# Mutating a nanobody against an oxidoreductase C-terminal domain

The surface this nanobody covered was a largely hydrophobic stretch of beta strands and loops, rich in aromatic side chains, on an oxidoreductase C-terminal domain-containing protein from Actinomycetes. All structures and outcomes here are model predictions, with no experimental testing behind them.

Target: MPWFWSDQFDLKLQIAGLWTGHDYYVVRGVPERESFSVLYYRDDDLMAVASVNAPSDYMVVRKALTQESTIRAEDARDVSVSLRELIRPLPGNVRRRRRRP

Starting nanobody: QVQLQESGGGLVQAGGSLRLSCAASGRNFTTVASGWFRQAPGKEREFVAAVIPPGGFTYNADSVKGRFTISRDNAKNTVSLQMNSLKPEDTAVYYCAAIVASDDTGLLSQYWGQGTQVTVSS

The two are predicted to dock like this:
Amino acid sequence: MPWFWSDQFDLKLQIAGLWTGHDYYVVRGVPERESFSVLYYRDDDLMAVASVNAPSDYMVVRKALTQESTIRAEDARDVSVSLRELIRPLPGNVRRRRRRP
Amino acid sequence: QVQLQESGGGLVQAGGSLRLSCAASGRNFTTVASGWFRQAPGKEREFVAAVIPPGGFTYNADSVKGRFTISRDNAKNTVSLQMNSLKPEDTAVYYCAAIVASDDTGLLSQYWGQGTQVTVSS
Repeated sequence: MPWFWSDQFDLKLQIAGLWTGHDYYVVRGVPERESFSVLYYRDDDLMAVASVNAPSDYMVVRKALTQESTIRAEDARDVSVSLRELIRPLPGNVRRRRRRP
Repeated sequence: QVQLQESGGGLVQAGGSLRLSCAASGRNFTTVASGWFRQAPGKEREFVAAVIPPGGFTYNADSVKGRFTISRDNAKNTVSLQMNSLKPEDTAVYYCAAIVASDDTGLLSQYWGQGTQVTVSS
């Protein structure tokens, strides 16, 4: 259940990923307008997202976290570019297999 | 696992102030978000305010903007709600809520406190 605190109110909080060990974060969007995402990184590896009223960002990051993909922190701040356009494959020396259903 | 305990509720006259606190206890968890909700008799539970660490981003429902302030003390693992300029319409049971991640597994869980009564008399 990726969606929290949405019962009859304007706040939709969506969270994915692993929070332990992050060393910095990037804010995408405008917190004062109650629509934004916080992307969390460790050693430049994308680890997690918390999105407030920003379901598109959440879905992209959740997808990247479950696939061998990432989003560069320096690119994520620019809201004029969809996060979907910023997804990059992980560099090739990380051994990961596609999940088998 | 994680327990949330509210304190600070009570009876206050309109125009007055109260400060609610919520202490989180347990082991091996990291708080991802903290919030306050309330439920008046005969109404649905409604959102009041939230804070998202580590940046401390806060949000208030429109009905309490300018009057209520949520804050978090990471050292004490507590979240507080300063309620000023209270109105009879603020009368409700106030619930603390938290989204936490297990340090061991990373799994997200939501927890609620038992609630504390706030009554604002005219």

Numbering runs sequentially along each chain, not by an antibody scheme, and residues belong to the binder unless marked as the target's. Initially, CDR2 lay against target Y25, F36 and Y40, while CDR1 and CDR3 met target W5 and I15. Each mutant was built on the current lead and compared with it.

## 1. G55R

The predicted outcome of G55R was a less stable complex. G55 in CDR2 had only grazed target Y25, and the arginine mutant could not be placed reliably. The loop may have needed glycine's small size or backbone freedom. The starting design remained the current lead.

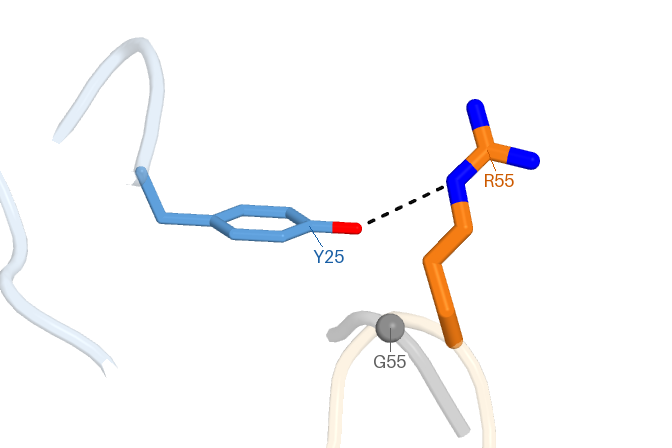
G55R beside target Y25, with the old side chain gray, the new one orange and target residues blue. In every panel, a dashed line is a polar contact in that particular model; the text goes by what most predictions agree on, which may be fewer bonds.

## 2. V32I+Y59L+Q110D

With V32I+Y59L+Q110D included, the binder was expected to outbind the current lead. I32 in CDR1 kept valine's contacts with target I15 and W19. In CDR2, L59 gave up tyrosine's hydrogen bond to the target P31 backbone and its contact with target F36, but reached the nonpolar target L11 and V52. Next door, the N60 backbone gained a hydrogen bond to target E34. D110 in CDR3 stayed against target F4 but lost the bond to target W5.

Better hydrophobic fit may have outweighed the lost bonds, though no mutation was isolated. All three were carried forward.

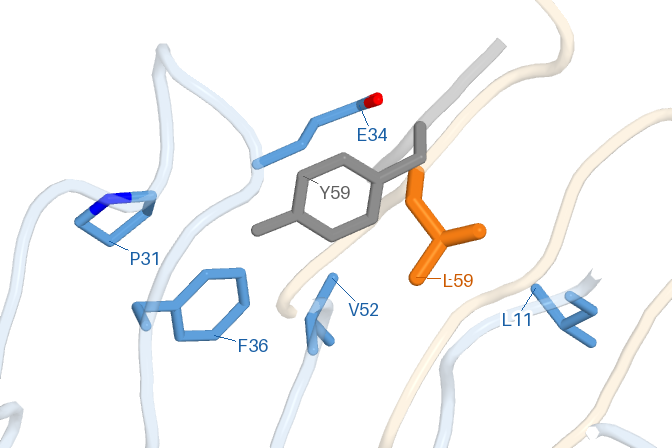
Y59L among target L11, P31, E34, F36 and V52.

## 3. T31V+A101L+D110I

Swapped into the current lead, T31V+A101L+D110I impaired predicted binding. V31 in CDR1 lost a faint contact with target W19, L101 in CDR3 settled against target L18, and I110 still met target F4. Meanwhile A33, F37 and A97 all lost contact with target W5, which may have cost more than the added hydrophobicity gained. The set was dropped.

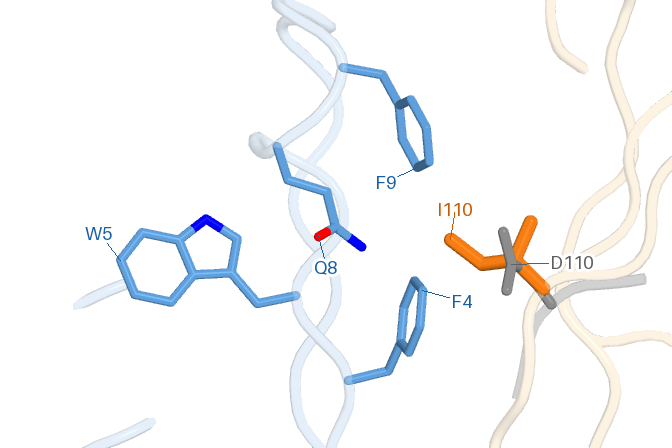
D110I near target F4, W5, Q8 and F9.

## 4. N28T

N28T left predicted affinity about where it was. Neither side chain at this CDR1 position held a steady contact with the target, which probably explains the indifference, although A33 did slip off target W5. The current lead stayed.

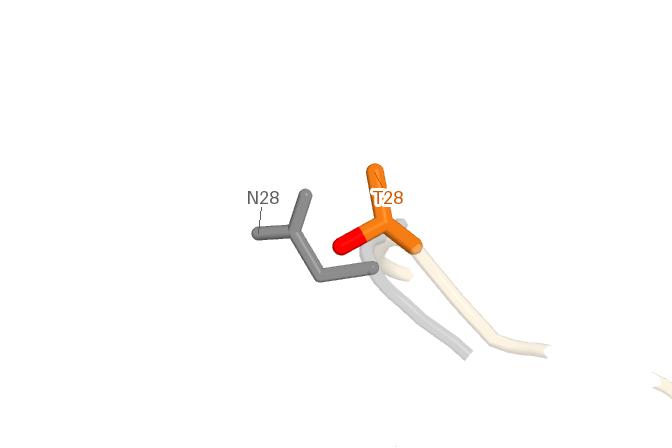
N28T, with no target residue close enough to draw.

## 5. I32K+F57M

The modelled result of I32K+F57M was a destabilized complex. K32 still reached target I15 and W19, but brought a charge to a nonpolar spot. In CDR2, M57 kept target V27 and F36 and added target P31, while losing target Y25 and V38. The charge or the missing ring could have been responsible, and neither mutation was kept.

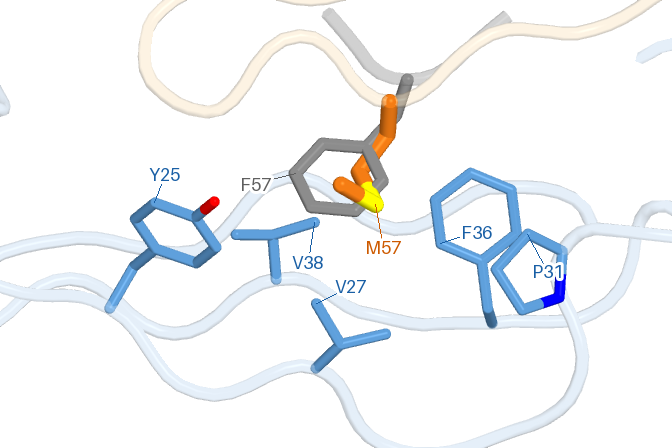
F57M against target Y25, V27, P31, F36 and V38.

## 6. A33F+F57M

Carrying A33F+F57M, the binder was predicted to underperform the current lead. F33 in CDR1 extended beyond target W5 to target L11 and L13, but M57 held only target V27 and V38, losing the aromatic target Y25 and F36. The recurrence of F57M cast suspicion on it, though F33 may also have been too bulky. The pair was discarded.

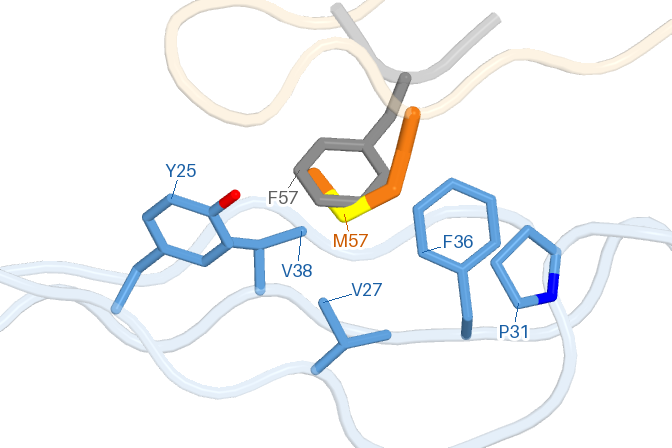
F57M with target Y25, V27, P31, F36 and V38 around it.

## 7. L59R

Introduced alone, L59R reduced computed binding. Arginine formed a salt bridge with target E34 and a hydrogen bond to the target F9 backbone, but abandoned leucine's contacts with target L11 and V52. N60 also lost its bond to target E34, and framework K65 its salt bridge there. Arginine seemingly just displaced existing partners at the price of hydrophobic packing, so L59 stayed.

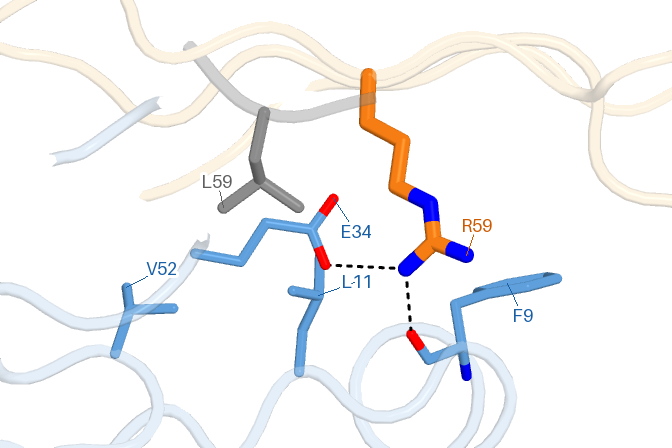
L59R among target F9, L11, E34 and V52.

## 8. P53L+L107E

P53L+L107E greatly improved predicted affinity. P53 in CDR2 had only brushed target W19 and Y40, and L53 made no steady contact. Neither did leucine or glutamate at CDR3 position 107. Nearby, the P54 backbone gained a hydrogen bond to target Y40 and A101 came to rest on target W19, while A33 drifted from target W5.

The loops may have seated better, but the contacts did not really explain a gain this large. Both mutations entered the current lead.

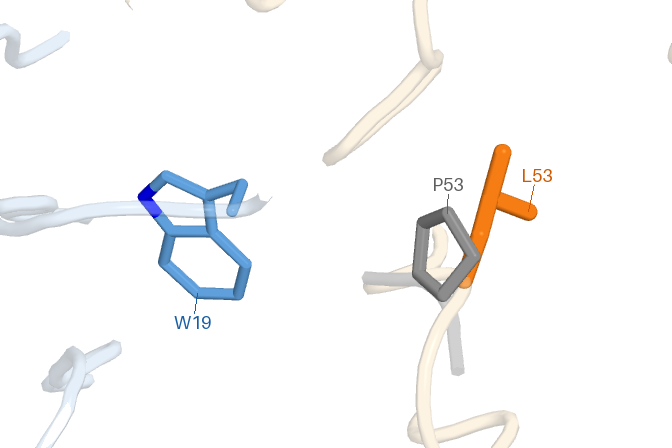
P53L near target W19.

## 9. I52V+F57L

The computed outcome of I52V+F57L was a much less stable complex. I52 in CDR2 had touched target L13, F36 and A50, and the shorter valine kept only target F36. L57 lost target Y25 and V38. Shrinking both side chains probably left the hydrophobic face of the target's strands underfilled. Neither was retained.

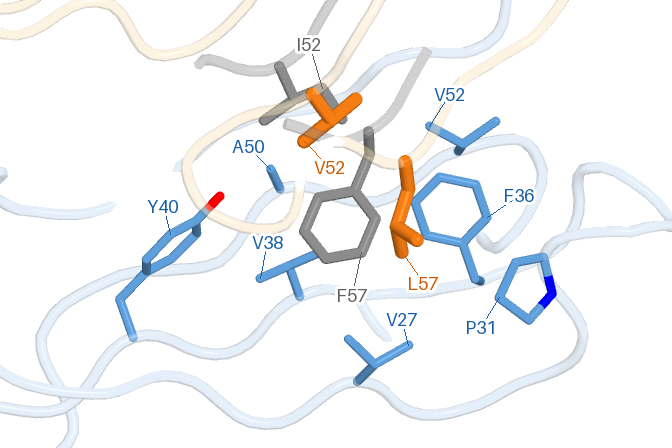
F57L and I52V facing target V27, P31, F36, V38, Y40, A50 and V52.

## 10. F57L+S109P

With F57L+S109P present, the binder was expected to fall far behind the current lead. F57 had spanned the patch from target Y25 to V38, whereas S109 in CDR3 merely skimmed target W3. No dependable pose emerged, so the lost ring could not be separated from proline's constraint on the backbone. The current lead was unchanged.

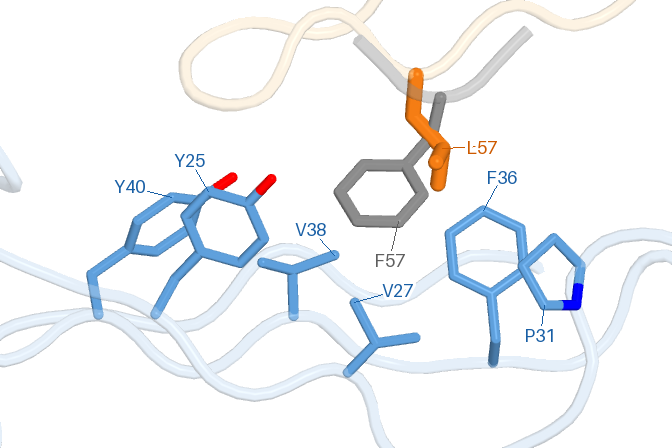
F57L beside target Y25, V27, P31, F36, V38 and Y40.

## 11. L108Y

Placed in the current lead, L108Y sharply impaired modelled binding. L108 in CDR3 had sat against target W3 and I15. Tyrosine kept target I15, exchanged target W3 for F4 and L18, and hydrogen-bonded to the target G17 backbone. However, A101 left target W19 and I52 left target A50. The larger ring may have disturbed the fit well beyond its own site, and it was rejected.

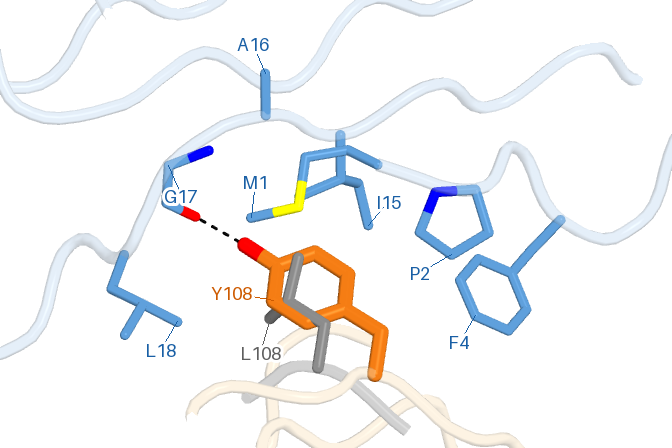
L108Y near target F4, I15, G17 and L18.

## 12. S34A+I52T+D110N

S34A+I52T+D110N weakened predicted affinity considerably. CDR1 position 34 stayed marginal to target W5, and N110 traded target W3 for contact with target F4 and a hydrogen bond to target W5. T52 lost isoleucine's packing and only grazed target L13 and V52. A small polar residue in that hydrophobic site was the likeliest culprit, though it was not tested alone. The set was dropped.

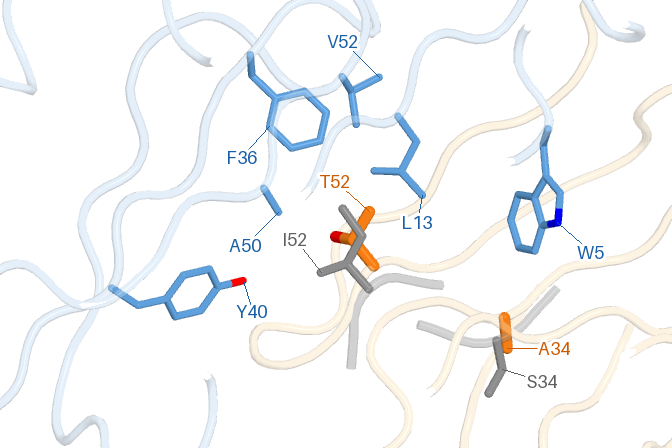
I52T and S34A with target W5, L13, F36, Y40, A50 and V52.

## 13. I52Y+S109T+D110G

The predicted effect of I52Y+S109T+D110G was strong destabilization. The mutant had no trustworthy pose, so its contacts could not be read. Tyrosine might have overfilled the space I52 occupied among target L13, F36 and A50, while the CDR3 mutations could have loosened the hold on target W3. None was carried forward.

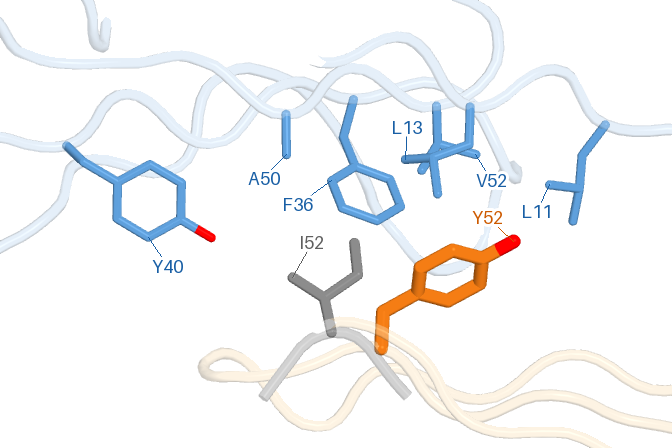
I52Y among target L11, L13, F36, Y40, A50 and V52.

## 14. I99K+S109A

With I99K+S109A included, predicted binding trailed the current lead by a wide margin. I99 in CDR3 had packed against target W5 and I15, which lysine only brushed, and A109 lost serine's faint touch on target W3. Burying a charge is costly, so K99 was the more plausible cause. The pair was set aside.

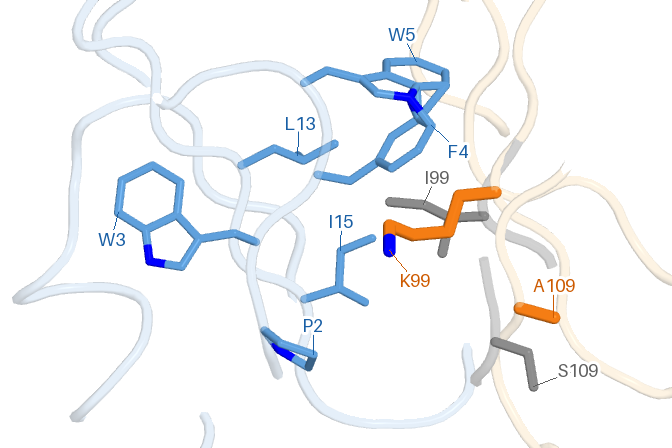
I99K and S109A near target W3, F4, W5, L13 and I15.

## 15. A33V

Swapped in by itself, A33V boosted predicted binding. Alanine had barely reached target W5 and L13, whereas valine packed against both, although L59 lost touch with target L11. The extra methyl groups probably filled a small hydrophobic gap. This mutant became the current lead.

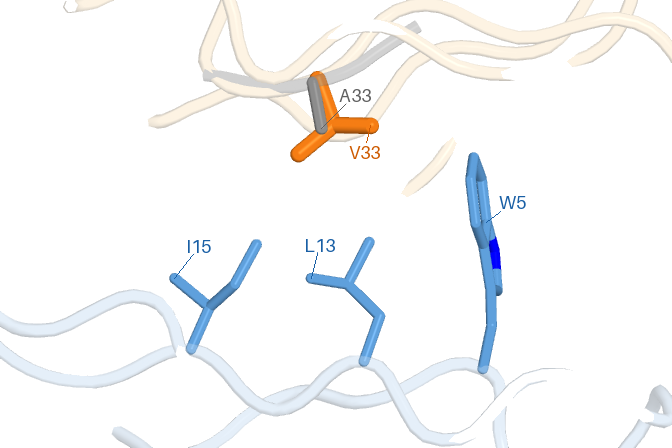
A33V facing target W5, L13 and I15.

## 16. A97M+A101L+L108V

A97M+A101L+L108V lowered expected affinity steeply. All three lay in CDR3: M97 lost target W5, L101 moved from target W19 to L18, and V108 swapped target W3 and I15 for F4. The binder shifted, and V33 also came off target W5. Resizing these side chains together apparently spoiled the loop's fit, and none was kept.

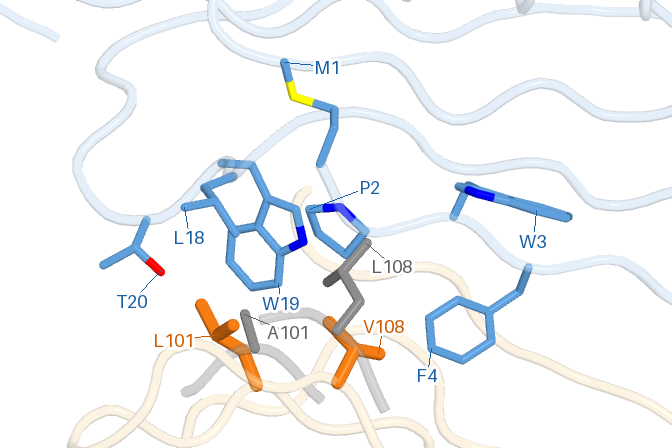
L108V and A101L near target W3, F4, L18 and W19.

## 17. G55V

The modelled outcome of G55V was a far less stable complex. Valine packed on target Y25, which glycine had hardly touched, but the binder moved: I32 lost target I15, I52 lost target A50 and P54 lost target W19. Together with G55R, this suggested that the loop had little tolerance for a bulky side chain here. Glycine stayed.

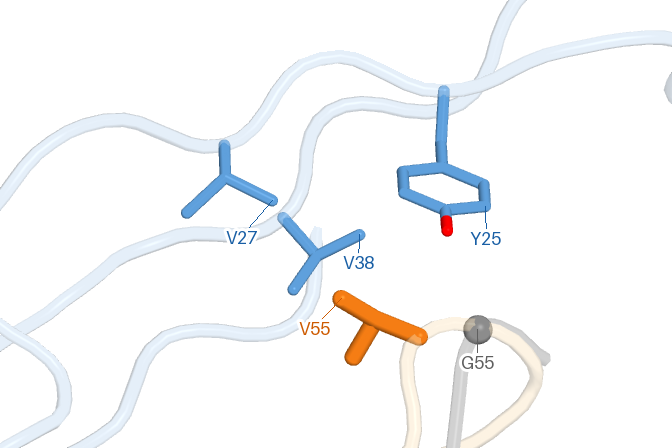
G55V beside target Y25, V27 and V38.

## 18. V33I+S109R+D110N

Bearing V33I+S109R+D110N, the binder was expected to underperform the current lead. I33 added target I15 to valine's contacts, R109 found no steady partner, and N110 remained on target W3. Elsewhere, L108 lost target W3 and framework W112 lost target F9. Looser packing along that end of the target may have mattered, but no single mutation could be blamed. The set was dropped.

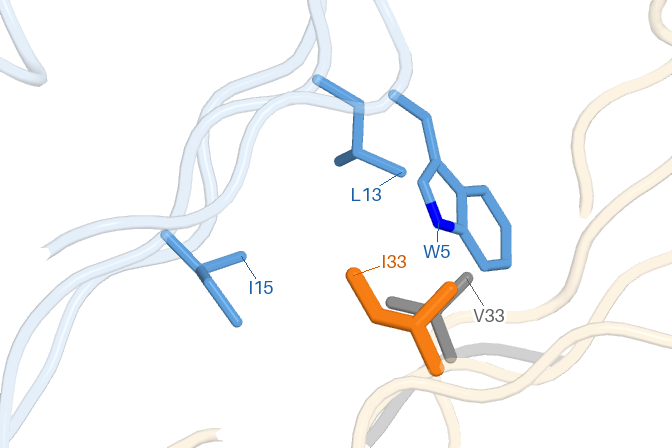
V33I facing target W5, L13 and I15.

## 19. P54I+L59F+I99T

Added to the current lead, P54I+L59F+I99T severely impaired computed binding. I54 kept proline's contacts and added target H22, while F59 exchanged target F36 for L11 and L13. T99 hydrogen-bonded to target W5 but no longer packed against it or target W3. That loss, or altered CDR2 geometry, could have explained the drop. The mutant was not adopted.

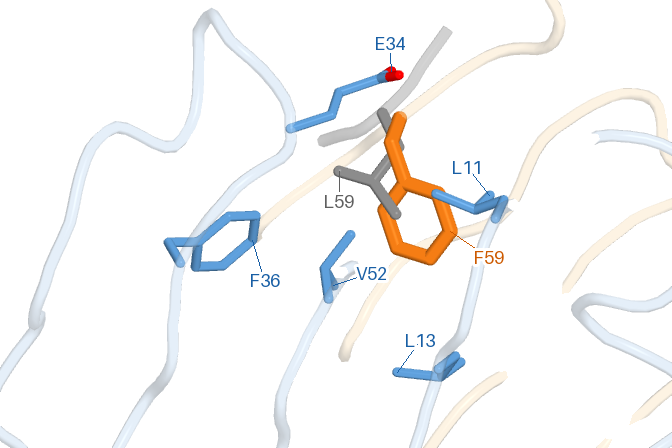
L59F among target L11, L13, E34, F36 and V52.

## The best design

The best design was mutant 15, carrying V32I+A33V+P53L+Y59L+L107E+Q110D. It had a confidently modelled interface and was predicted to bind far better than the start.

Final nanobody: QVQLQESGGGLVQAGGSLRLSCAASGRNFTTIVSGWFRQAPGKEREFVAAVILPGGFTLNADSVKGRFTISRDNAKNTVSLQMNSLKPEDTAVYYCAAIVASDDTGELSDYWGQGTQVTVSS

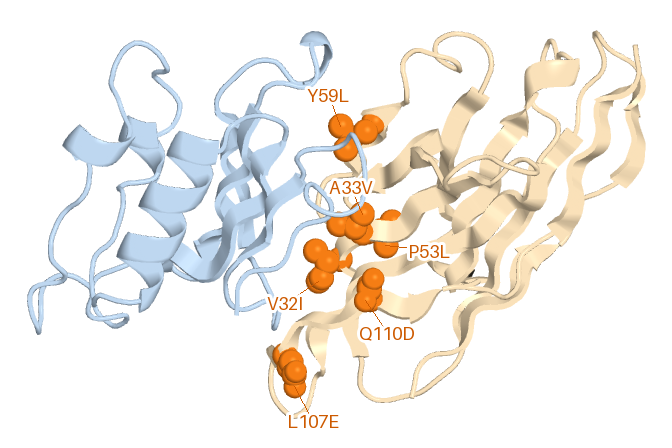
The whole final complex, with the target pale blue, the binder pale orange and side chains that differ from the start as orange spheres.

## What this target wants

The predictions favored hydrophobic side chains of closely matched size. Around target W3, W5, L13, I15 and W19, that meant aliphatic residues at 32, 33, 99 and 108, with alanine at 97 and 101. Against the target's strands, they favored I52, the ring of F57 and L59, although mutations at 52 and 57 were only tried in combinations. Framework F37, R45, F47 and W112 covered target F9 and L11.

The polar anchors in the best model were the P54 backbone on target Y40, and the N60 backbone and K65 on target E34. L53 and E107 were favored as a pair despite making no steady contact.

The clearest things to avoid were bulk in place of G55, tyrosine at 108 and arginine at 59. Less directly, the predictions argued against polar or charged residues at 32, 52 and 99. A new hydrogen bond or salt bridge was no guarantee of a predicted gain when existing packing was lost with it.